Engineer: A phenylalanine sits among aliphatic and charged side chains on a mostly helical surface of our target, a DUF2513 domain-containing protein. The design facing it is an 82-residue minibinder.

Target sequence: MQRDFDLVVTILSELRNADAASLSQQDIEAAVAASMPDAPATAVMVHHLDILADAGLISMVAQNGQASQPHWRLTWKGHDALDQQDEDDEEPEDDD

Starting binder: HHLSKAERRQREEDKQLRLMIMIEQGLVERTLRQLAERDPGKAQRLLAEHEQVLREVESLSPREALRKMALNRDYVEALAAQ

How do they meet?

Analyst: The structures and binding effects described here are all predictions, and none is a measurement. The binder uses its first helix. Its Q16, L19 and M20 gather around that phenylalanine, target F5, while its I23 and L27 lie near target A55. Binder R11, E24 and R30 form salt bridges with target D88, R3 and D54, respectively. Each candidate is compared with the reference, meaning the best design so far.

Engineer: What does the binder mutation I23->L do?

Analyst: Predicted binding is reduced. I23 rests against target A55 and L57, while the leucine candidate cannot be placed reliably. Moving the side chain's branch may spoil the fit, but there are no new contacts to confirm that.

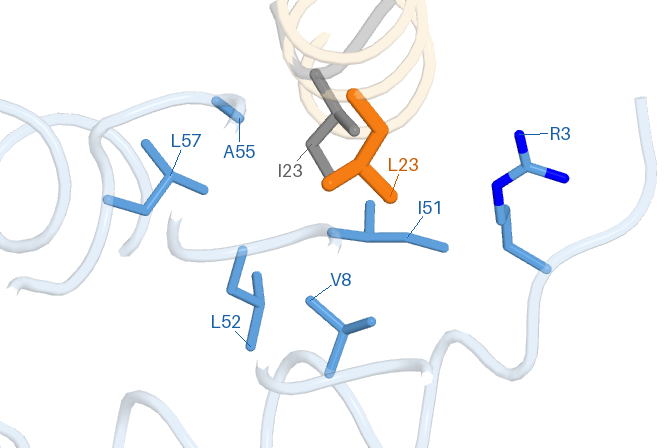
Binder I23->L, with the old side chain in gray, the new one in orange, and target residues including A55 and L57 in blue. The close-ups each come from a single predicted structure, whose polar contacts are dashed; a bond that most other predictions lack is treated as absent in the text.

Engineer: What about L19->Y?

Analyst: It greatly reduces predicted binding. Binder L19 lies against target F5 and Q85, and tyrosine leaves no dependable model of the complex. A large ring with a hydroxyl may be a poor match for the space leucine fills.

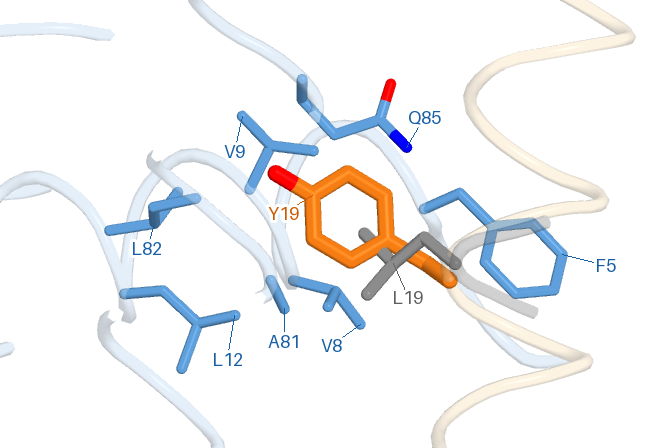
Binder L19->Y among target F5, V8, A81 and Q85.

Engineer: And M22->N?

Analyst: Predicted binding is reduced. Binder M22 touches target A81, and the candidate's placement is uncertain. A short, polar amide is plausibly a worse partner for alanine's methyl group.

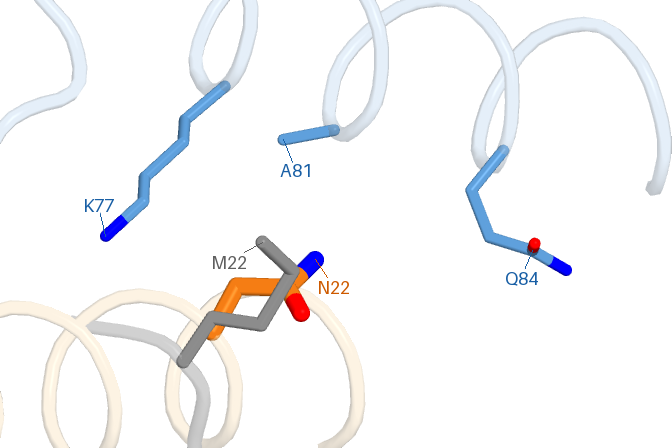
Binder M22->N beside target K77, A81 and Q84.

Engineer: How does R30->N fare?

Analyst: Predicted binding is greatly improved, and this candidate becomes the reference. Binder N30 still leans on target D54 but gives up arginine's salt bridge to it. Target R3 also loses both its bridge to binder E24 and its proximity to the like charge of binder R73. Less repulsion might help, but the contacts don't fully explain so large a gain.

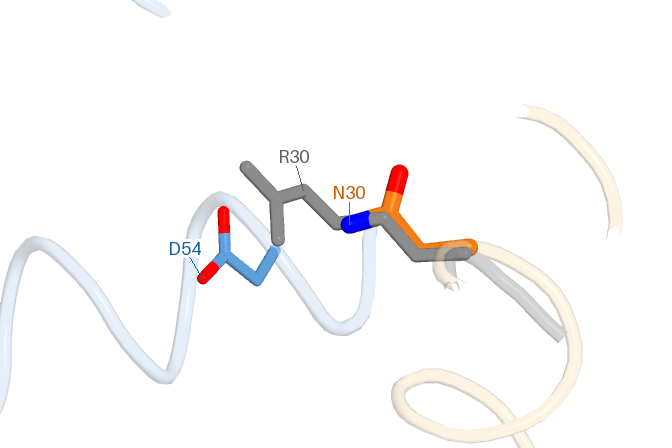
Binder R30->N next to target D54.

Engineer: With N30 carried forward, what does H1->R do?

Analyst: It leaves predicted binding essentially unchanged. Neither residue makes lasting contact with the target from this end of the binder, and H1 stays.

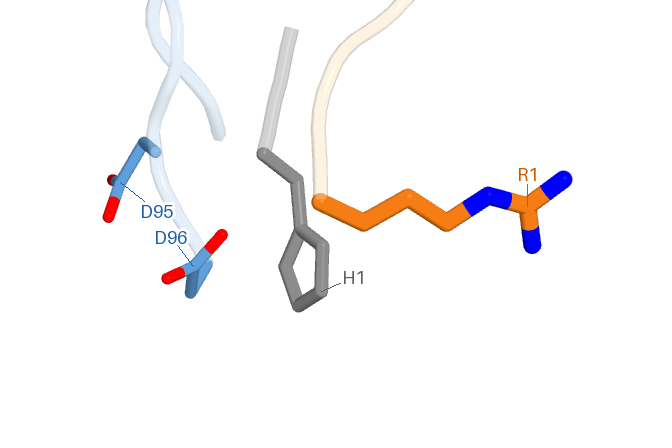
Binder H1->R near target D95 and D96, with the old binder overlaid on the new pose.

Engineer: What happens with L19->R?

Analyst: Predicted binding is sharply reduced. Leucine's contacts with target F5 and Q85 give way to an unreliable arrangement. Arginine is long and charged, so burying it beside a phenyl ring is likely to be costly.

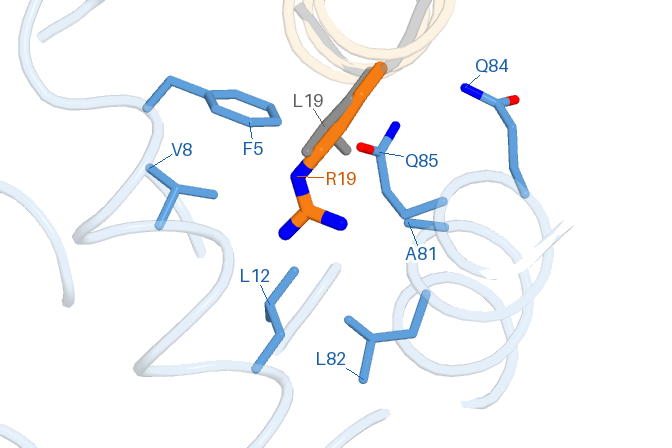
Binder L19->R overlaid on the earlier design's pose, with target F5, V8, A81 and Q85.

Engineer: And H2->K?

Analyst: Predicted binding stays about level. Binder H2 only grazes the target's acidic tail at E93, D94 and D95. Lysine settles against D95 in a salt bridge, and binder K15 gains one with target D89. Such pairs may add little when water competes for them. The mutation isn't kept.

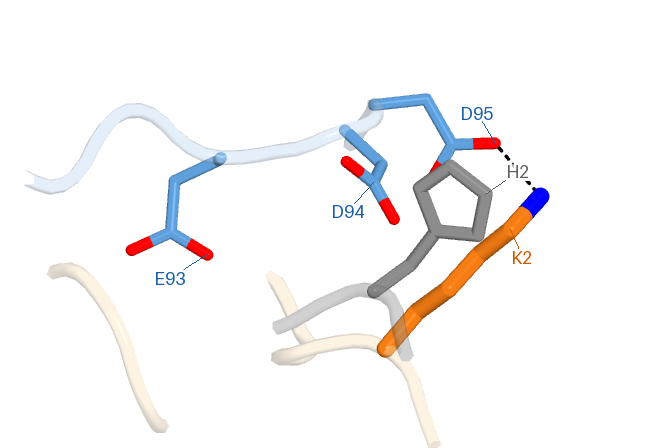
Binder H2->K alongside target E93, D94 and D95.

Engineer: What comes of L27->I?

Analyst: It reduces predicted binding. Binder L27 reaches target I51, D54 and A55, whereas isoleucine misses I51. Binder N30 gains a hydrogen bond to the backbone of target D54, apparently too little to offset the poorer fit.

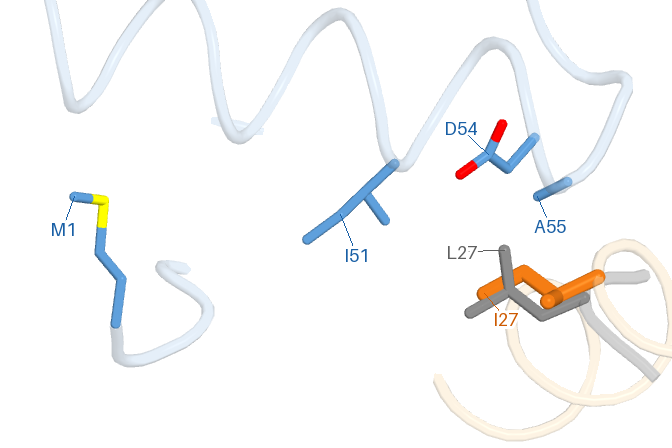
Binder L27->I with target I51, D54 and A55.

Engineer: How does I23->L do now that N30 is present?

Analyst: Predicted binding is greatly reduced. In this background both side chains touch target L57. Binder E24 regains its bridge to target R3, but binder K15 loses a hydrogen bond to the backbone of target Q85. The different branching may shift how the whole helix sits.

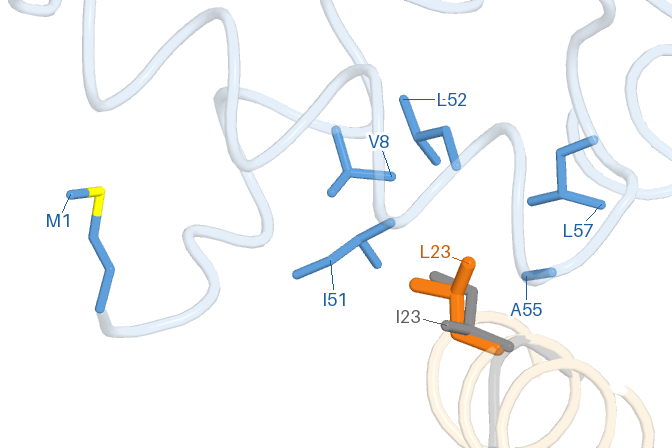
Binder I23->L amid target V8, I51, A55 and L57.

Engineer: What about R11->M?

Analyst: Predicted binding is effectively unchanged, so R11 remains. In this reference the arginine merely brushes target E90, and methionine has similarly faint contact with target D88. There seems little to lose or gain.

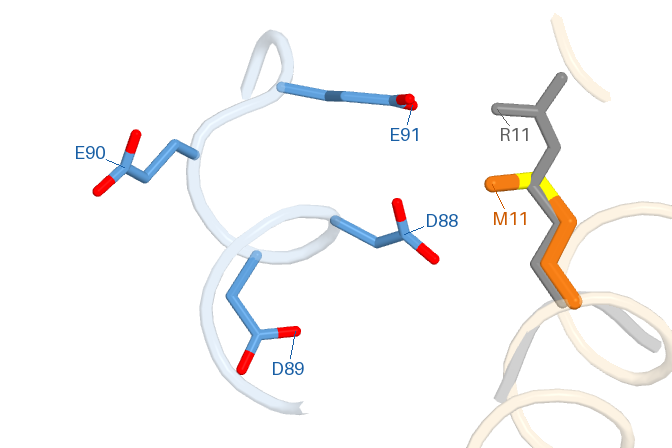
Binder R11->M near target D88, D89, E90 and E91.

Engineer: And Q16->N?

Analyst: This candidate shows reduced predicted binding. The shorter amide still meets target F5, but target Q85 loses its contact with binder L19 and a backbone hydrogen bond from binder K15, which gains a salt bridge to target D89. Glutamine's length may help keep its neighbours seated.

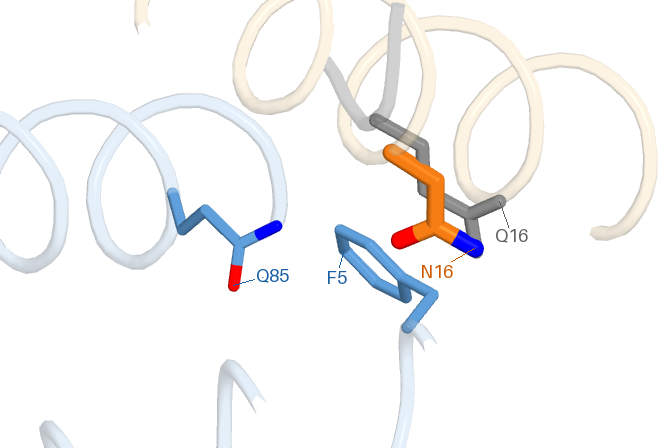
Binder Q16->N beside target F5 and Q85.

Engineer: What does L3->A change?

Analyst: Predicted binding is much the same. Neither leucine nor alanine holds on to the target from this binder loop, and the reference keeps L3.

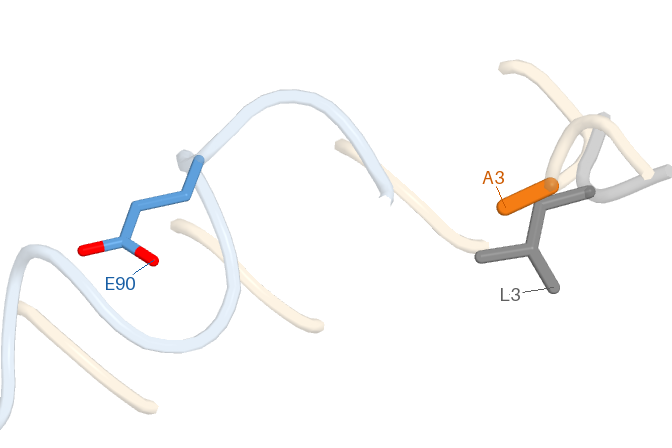
Binder L3->A shown with target E90.

Engineer: How about L19->Q?

Analyst: Predicted binding is heavily reduced. Where leucine contacts target F5 and Q85, glutamine yields no trustworthy placement. It is close to leucine in size, so bulk alone is an unlikely explanation. Together with tyrosine and arginine, it suggests that this spot needs a compact, wholly nonpolar side chain.

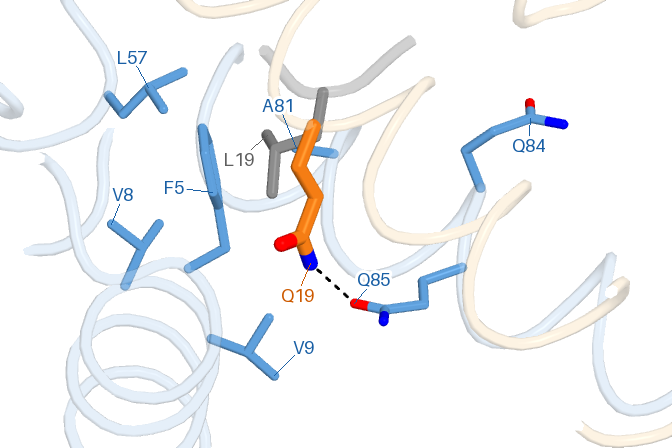
Binder L19->Q among target F5, V8, A81 and Q85.

Engineer: What happens with M20->W?

Analyst: Predicted binding is improved, making this the new reference. Methionine touches only target F5, while tryptophan spreads across target R3, D4, F5 and V8. Its broad ring probably helps by covering more surface. Elsewhere, binder R18 meets target Q84 and binder E24 bridges to target R3, although binder L19 loses touch with target Q85.

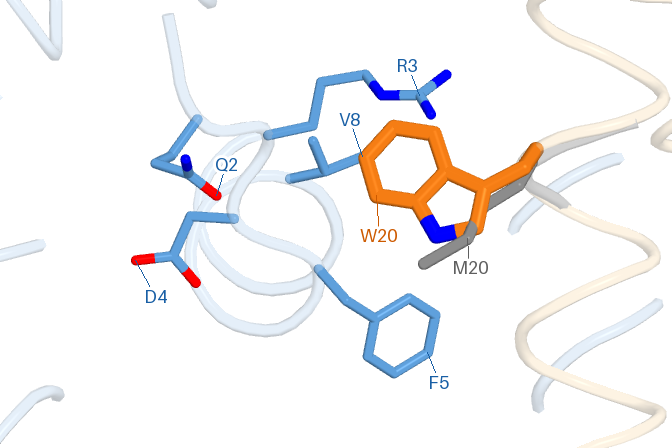
Binder M20->W with target R3, D4, F5 and V8.

Engineer: With N30 and W20 in place, what does E24->D do?

Analyst: It improves predicted binding, and D24 joins the reference. Both acids form a salt bridge with target R3, so the contacts don't account for the difference. The shorter aspartate may give up less flexibility to make the same pairing.

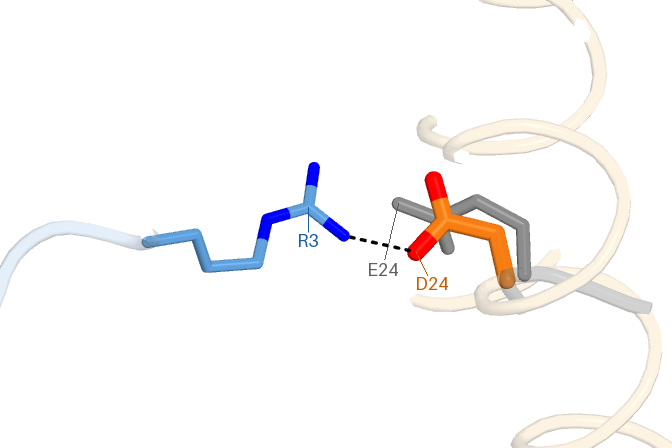
Binder E24->D facing target R3.

Engineer: And L27->Y?

Analyst: Predicted binding is greatly reduced. Leucine here lies against target D54 and A55, and tyrosine retains only D54. Binder N30 trades its packing against target D54 for a hydrogen bond to that residue's backbone, while binder M22 picks up target D80. The ring seems unable to take leucine's place against the small alanine.

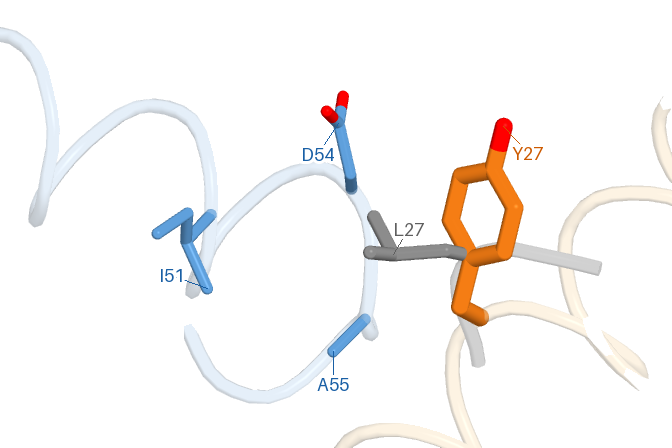
Binder L27->Y beside target I51, D54 and A55.

Engineer: What about Q16->S?

Analyst: Predicted binding is reduced, so Q16 stays. Serine still touches target F5, but binder K15 loses a hydrogen bond to the backbone of target Q85, as it does with asparagine. The salt bridge to target D88 passes from binder R11 to R18, and binder L19 gains contact with target V8. Both shorter side chains appear to unsettle this stretch of the interface.

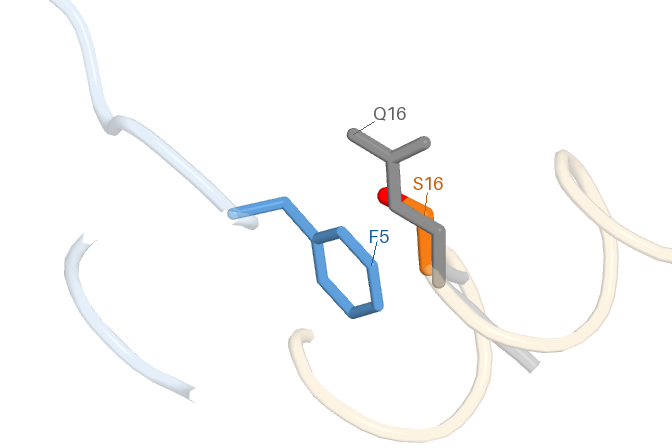
Binder Q16->S next to target F5.

Engineer: Which design ranks highest overall?

Analyst: The one carrying R30->N, M20->W and E24->D. Its predicted binding is greatly improved over the start, and its interface is modelled with confidence.

Final binder: HHLSKAERRQREEDKQLRLWIMIDQGLVENTLRQLAERDPGKAQRLLAEHEQVLREVESLSPREALRKMALNRDYVEALAAQ

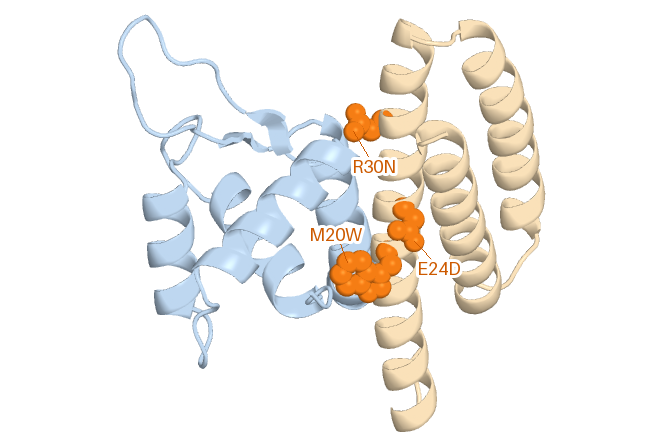
The whole final complex, with the target in pale blue, the binder in pale orange, and binder W20, D24 and N30 as orange spheres.

Engineer: So what does this target want from a binder?

Analyst: The predictions favor a helix with a closely fitted nonpolar face. Around target F5, that means a broad aromatic at binder position 20, leucine at 19, and glutamine rather than a shorter polar residue at 16. Binder M22 covers target A81, while binder I23 and L27 meet the patch around target A55. Shape matters there, since even exchanging leucine and isoleucine reduces predicted binding.

At the edges, the predictions favor a short acid at binder position 24 for target R3, and asparagine over arginine at 30 beside target D54. The hydrogen bond from binder K15 to the backbone of target Q85 looks worth preserving, as its loss accompanies several poorer candidates. The mutations at binder positions 1, 2, 3 and 11 make little difference, and an extra salt bridge is no guarantee of a gain. The changes to avoid, on these predictions, are polar or charged groups at 19, a short amide at 22, altered branching at 23 or 27, and tyrosine in place of either L19 or L27.